User: A binder for the DsrE family protein from Aeromonas faces a helical surface where greasy side chains lie among charged ones. How can it cover the first kind without leaving the second buried and unpaired?

The target is: MRPDSLCEVKTHGAGLRQSVLCIMPGRFRQSYNGPFNQESHMTQHILIIANGAPYGSESLFNALRLGIALKEEGKVDLNLFLMSDAVTAALAGQAPAEGYNLRQMLEILLAQGTRIRLCKSCTDARGITPLPLVEGIEIGTLPLLAQWTLAADKVLTF

The starting minibinder is: QKHYTEKQQRTYNLIQIWRNYVKKRAKEKGIKLSDEEIDKEVEKFFDQILGEGWYAEKMRALQ

Structure prediction before any mutation:
């Protein structure tokens, strides 16, 4: 499967198991390996729950870049729920000196149509609930997380 | 006149969002960047997060 079936993206095929029966006397080939057509009309609902601290490990960075890649694949409705130390990545005032900027990645995710919410008890415990957040990010609740979990086709935790 | 597939349009829009962000940050710092300098910054960012060579491949596909 070509990366264009990257579901219209060439980076790599995702999540398909393929059986290939290939009989090759003179070019007979069974090239179609199943219904992994990401142009199918089925939108997948994916929830990413991220716990990792910004800039202290790569966990949150990996969650965010996967989210960006998923939205680039298309046919994905993505929800991102930040918990624990990850809630601090949503602060508007962050200014890392060098390397990647997680605020910028969150802003891309928002521009791609991702809904992003922060665990309220986590922001309360850290004393950051009243602080300015990246525009478009909102405080969420455990009932909302439960609703998102029940609605998702896939739930990924970082 | 370009006629992008839906997928190509998503990629084009993503790249334009970031080009505009790079321009905005440069303006805030009082720095004037050429289009070539902007392209290099955009390429570095996307190759870092989506994989080496991603930007060049997508730009070639969007020609």
């Amino acid at each position: 499967m070509r990366p264009d079936s990257l579901c219209e993206v060439k980076t790599h095929g995702a999540g398909l198991r393929q059986s290939v029966l290939c009989i090759m006397p003179g070019r007979f080939r069974q090239s179609y390996n199943g219904p992994f057509n990401q142009e199918s009309h089925m939108t997948q609902h994916i929830l990413i729950i991220a716990n990792g601290a910004p800039y202290g490990s790569e966990s949150l960075f990996n969650a965010l870049r996967l989210g960006i890649a998923l939205k680039e694949e298309g046919k994905v409705d993505l929800n991102l729920f930040l918990m624990s130390d990850a809630v601090t990545a949503a602060l508007a005032g962050q200014a890392p000196a060098e390397g990647y900027n997680l605020r910028q990645m969150l802003e891309i995710l928002l521009a791609q149509g991702t809904r992003i919410r922060l665990c309220k008890s986590c922001t309360d415990a850290r004393g950051i609930t009243p602080l300015p957040l990246v525009e478009g990010i909102e405080i969420g609740t455990l009932p909302l997380l439960a609703q998102w979990t029940l609605a998702a086709d896939k739930v990924l935790t970082f | 006149q370009k006629h992008y597939t839906e997928k190509q349009q998503r990629t084009y829009n993503l790249i334009q969002i970031w080009r505009n962000y790079v321009k905005k940050r440069a303006k805030e710092k009082g720095i004037k960047l050429s289009d070539e300098e902007i392209d290099k910054e955009v390429e570095k960012f996307f190759d870092q997060i989506l994989g080496e060579g991603w930007y060049a491949e997508k730009m070639r596909a969007l020609q």

Reply: The starting design brings its first two helices to that surface, and each round tests mutations on the parent, the best design so far. All structures and binding outcomes here come from a structure prediction model rather than from measurement. Mutations always refer to the binder.

User: What does Q48->F do in helix 2?

Reply: It is predicted to leave binding about the same. Glutamine rests against target Y100, and phenylalanine also reaches target F61 as the pose shifts. The added aromatic contact brings no clear benefit, so the parent stays.

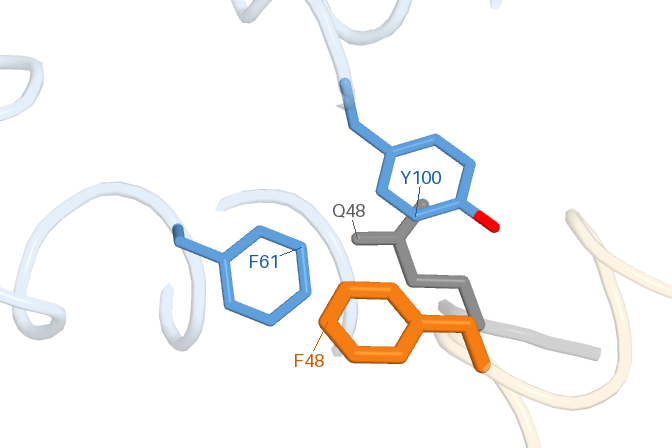
Q48->F beside target F61 and Y100, with the old side chain gray, the new one orange and target residues blue. Throughout, dashed lines are the polar contacts of just the one model drawn; only those that persist from model to model count as bonds in the text.

User: And K7->E/A26->L/Q48->W?

Reply: Predicted binding again holds level, and the parent is unchanged. In helix 1, position 7 still only grazes target E72, and position 26 has no lasting contact. Binder W48 meets target F61 and Y100 and makes a backbone hydrogen bond to target R65. In the shifted pose, binder F45 and I49 leave target M105 for Y100 and R65 respectively, so gains and losses may cancel.

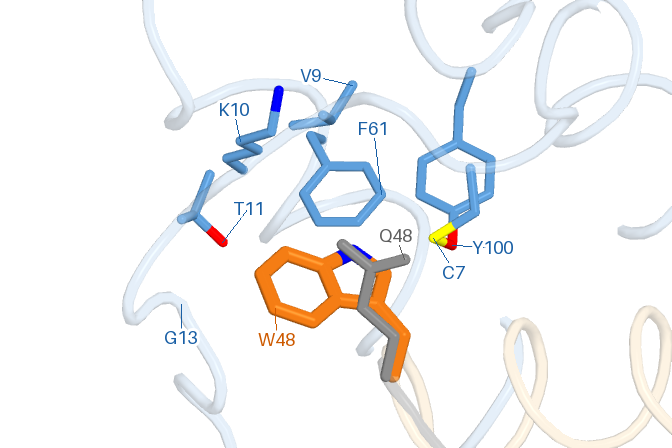
Q48->W near target F61 and Y100, with the old binder laid onto the new pose.

User: What about W18->R/Q48->G?

Reply: This pair is predicted to boost binding and becomes the parent. In helix 1, W18 lies against target Q104 and I108, whereas arginine just brushes Q104. Glycine at 48 gives up target Y100 and hardly reaches F61. These thinner contacts don't explain the gain, and neither mutation can be credited alone.

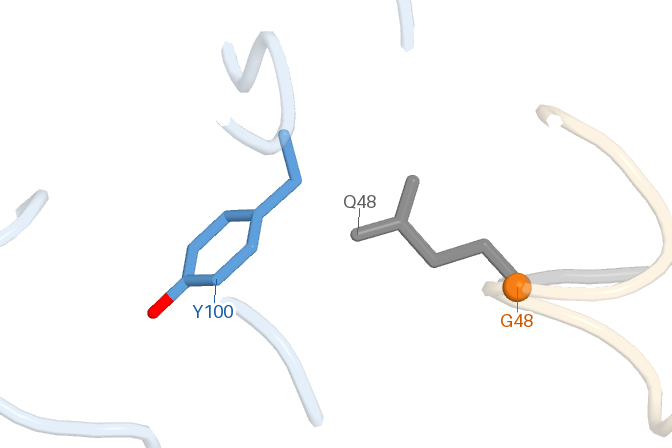
Q48->G beside target Y100.

User: How does F45->L fare?

Reply: It is predicted to diminish binding, so the parent keeps F45. The ring in helix 2 contacts target M105 and I108, while the smaller leucine only skims I108. In this parent, the lost nonpolar contact seems to outweigh a new hydrogen bond from binder R18 to target Q104.

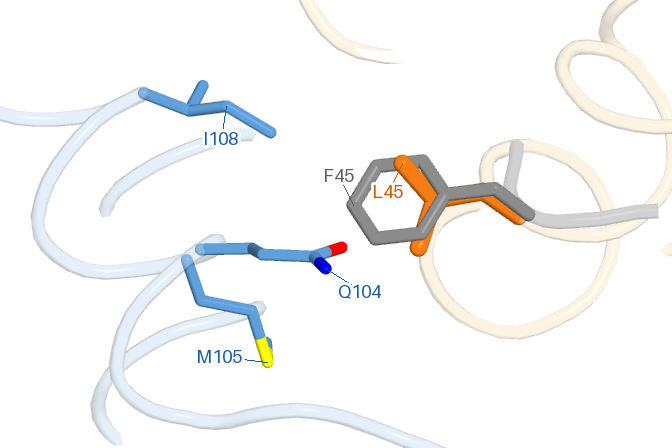
F45->L with target Q104, M105 and I108.

User: What happens with L50->F, also in helix 2?

Reply: Diminished binding is predicted, and the mutation is dropped. Leucine touches target A69, and phenylalanine adds I68. Next door, however, binder I49 loses target F61 and leans on R65, suggesting that the larger ring disturbs its neighbor's fit.

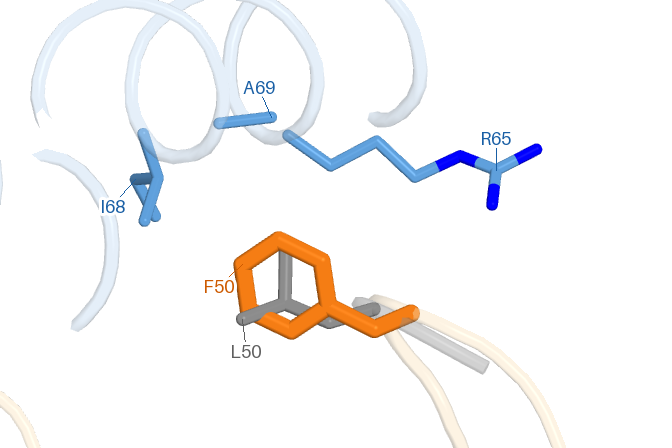
L50->F with target R65, I68 and A69.

User: And Y21->L/F45->W/L50->D?

Reply: The combination is predicted to diminish binding, leaving the parent in place. In helix 1, leucine loses the tyrosine's hydrogen bond to target N101 but adds contact with E107 and I108. Binder W45 trades target M105 and I108 for Q104, and binder D50 trades target A69 for a salt bridge with R65. The pose moves too, so no single cause stands out.

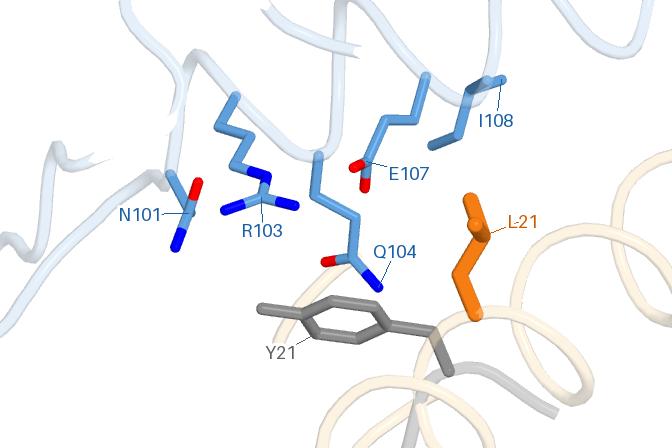
Y21->L among target N101, Q104, E107 and I108.

User: What comes of R18->I/Y21->V/F45->L?

Reply: Together they are predicted to boost binding, and all three carry forward. Binder I18 gives target I108 a nonpolar partner, V21 keeps target Q104 while losing N101, and binder L45 makes only glancing contact. As the pose shifts, binder I17 also reaches target I108, and binder K24 and E28 form salt bridges with target E107 and R103 respectively. A better seating of helix 1 may explain why the set succeeds despite including F45->L, which is unfavorable alone.

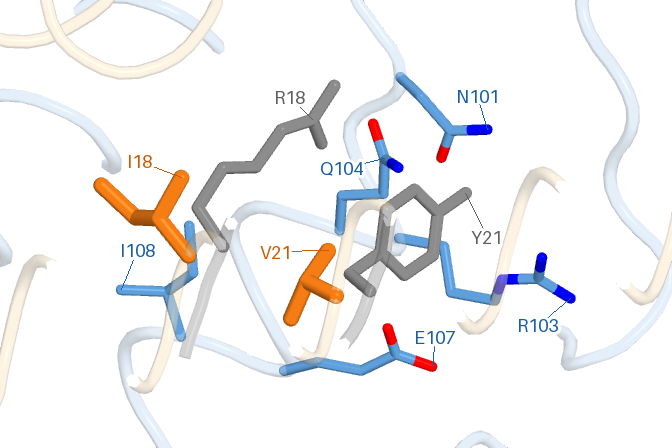
Y21->V and R18->I with target N101, R103, Q104, E107 and I108.

User: What does I49->Q do?

Reply: It is expected to diminish binding and is not kept. Isoleucine in helix 2 nestles among target R65, I68 and M105, with a backbone hydrogen bond to R65. Glutamine instead lies by target Y100 and hydrogen bonds to Q104 and the N101 backbone. Those bonds compete with water and probably cannot repay the lost hydrophobic contact.

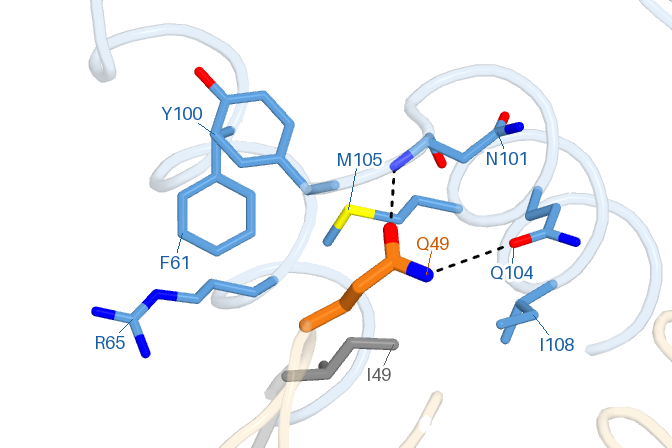
I49->Q with target R65, Y100, N101, Q104 and M105.

User: How about V21->N/R25->Q/I49->D?

Reply: These are predicted to diminish binding sharply, so the parent stands. Binder N21 hydrogen bonds to target Q104 and E107, and binder Q25 to target N101. But aspartate at 49 abandons target R65, I68 and M105 for F61. Placing a charge in these greasy surroundings is a plausible cost, though this round doesn't isolate it.

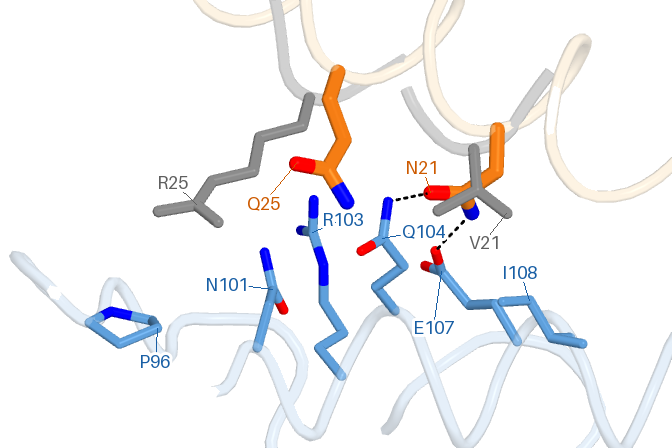
R25->Q and V21->N near target N101, Q104 and E107.

User: What about W54->R in helix 3?

Reply: This mutation is predicted to boost binding and joins the parent. Tryptophan has no stable partner on the target, whereas arginine forms a salt bridge with target E73. Further bridges appear from binder R10 to target E39 and from binder K58 to target E72. Positive charge appears to suit this acidic patch.

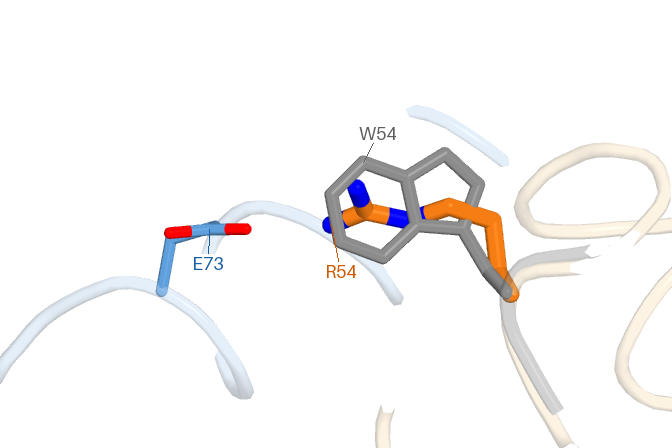
W54->R beside target E73.

User: And V22->I/L45->F/G48->W?

Reply: Little change in binding is predicted, and none is adopted. Binder I22 comes just within reach of target Q104. The restored F45 covers target Q104, M105 and I108, and binder W48 lies against target F61 and Y100. The contacts don't reveal why this extra coverage earns nothing.

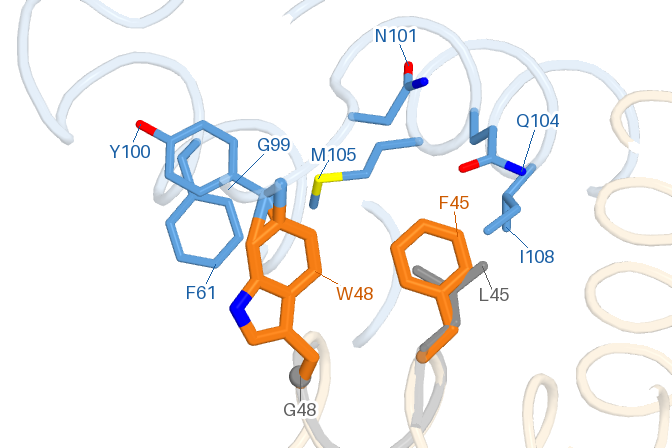
L45->F and G48->W with target F61, Y100, Q104, M105 and I108.

User: What follows from L14->S in helix 1?

Reply: Binding is predicted to diminish greatly, so leucine stays. It sits against target I68 and E72, while serine offers only a hydrogen bond to E72. Binder R10 also loses its bridge to target E39. As a lone mutation, this is good evidence that the leucine's nonpolar bulk matters.

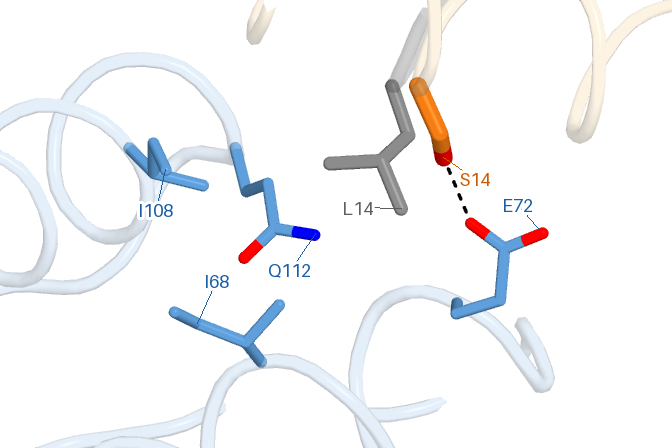
L14->S among target I68, E72, I108 and Q112.

User: What about K7->Y/L14->F/V21->L?

Reply: This set is also predicted to diminish binding steeply and is discarded. Binder F14 still contacts target I68 and E72, and position 21 moves from target Q104 to E107 and I108. Tyrosine at 7 loses the lysine's salt bridge to target E72, and binder R10 parts from target E39. Lost charge pairing may contribute, as may crowding by the larger side chains.

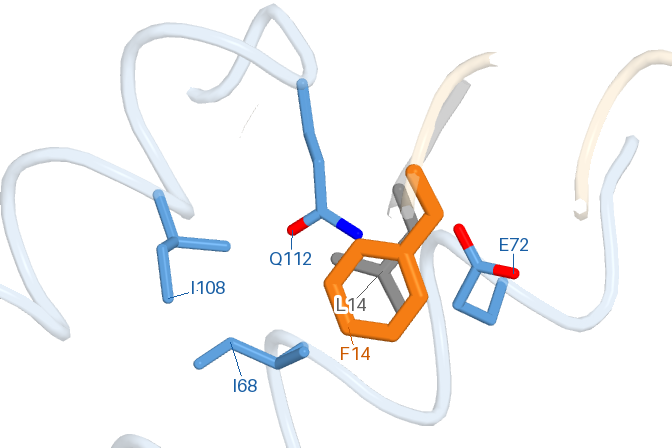
L14->F among target I68, E72, I108 and Q112.

User: How does K7->Y/K24->R/E28->W turn out?

Reply: It is predicted to diminish binding, and the parent remains. The pose shifts, and all three positions lose their salt bridges, to target E72, E107 and R103 respectively. Arginine keeps the charge at 24 yet scarcely meets E107, while binder W28 finds target A95. The lost pairs probably matter collectively.

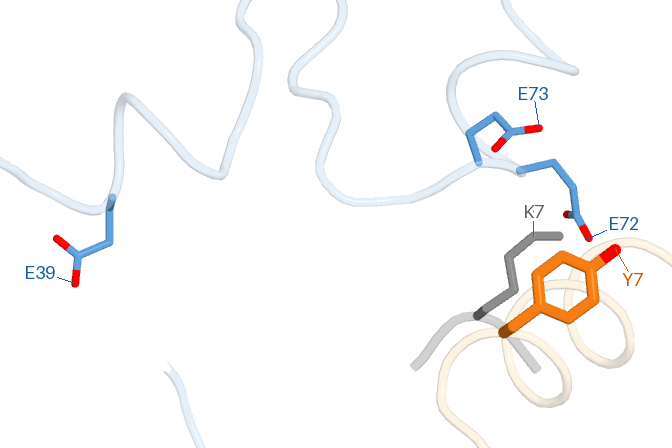
K7->Y near target E39, E72 and E73.

User: And K7->G/V21->W/G48->D?

Reply: Strongly diminished binding is predicted, so these are left behind. Glycine at 7 loses target E72 and E73, and binder D48 only grazes target F61 and R65. Binder W21 gains a hydrogen bond to target E107, but binder I18 comes away from target I108, perhaps because the bulky ring props up the helix.

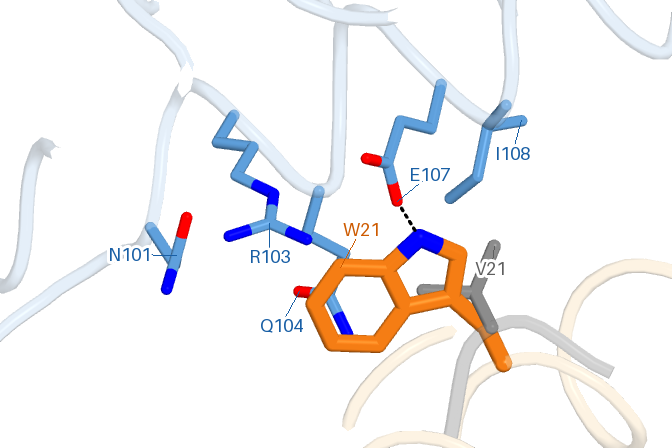
V21->W with target Q104, E107 and I108.

User: What does E28->K/G48->W/K58->R do?

Reply: Predicted binding is essentially unchanged, and the parent is retained. Lysine at 28 replaces a salt bridge with a like charge near target R103, while binder R58 preserves the bridge to target E72. Binder W48 spreads over target F61, G99, Y100, N101 and M105. Either the effects offset each other or the bridge at 28 matters little.

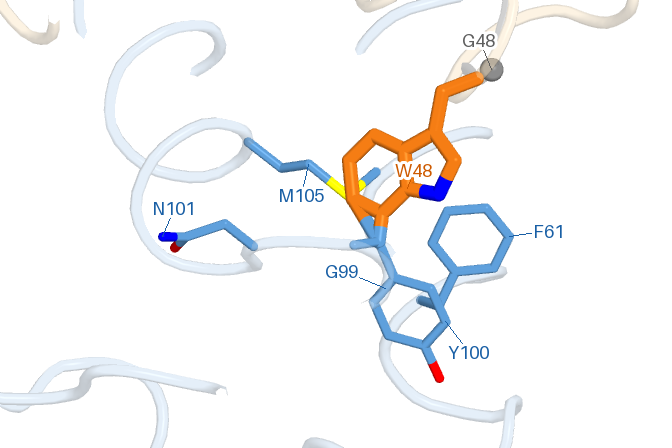
G48->W with target F61, G99, Y100, N101 and M105.

User: Which design is best overall?

Reply: The parent that emerges from W54->R, which differs from the start by W18->I/Y21->V/F45->L/Q48->G/W54->R. Together these mutations are predicted to boost binding greatly, and the interface is modelled with confidence.

Its sequence is: QKHYTEKQQRTYNLIQIIRNVVKKRAKEKGIKLSDEEIDKEVEKLFDGILGEGRYAEKMRALQ

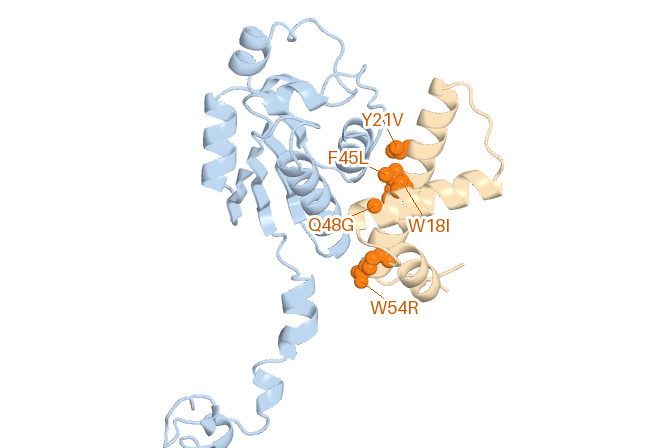
The whole final complex, with the target pale blue, the binder pale orange and side chains that differ from the start as orange spheres.

User: So what does this target want from a binder?

Reply: The predictions favor an aliphatic center flanked by complementary charges. Binder L14 against target I68 and E72, and binder I49 against target R65, I68 and M105, have direct support from single mutations. Binder I17 and I18 cover target I108, a compact V21 meets target Q104, and leucine suits position 50, beside target A69, better than phenylalanine.

Around that center, they favor positive side chains at binder 7, 10, 54 and 58, facing target E39, E72 and E73. Binder K24 and E28 pair with target E107 and R103, though the need for E28 is less certain.

They disfavor polar replacements at 14 and 49, even ones that make hydrogen bonds, and combinations that strip away established salt bridges. The choice at 45 depends on the surrounding design, and aromatic rings at 48 add contact without a clear gain in predicted binding.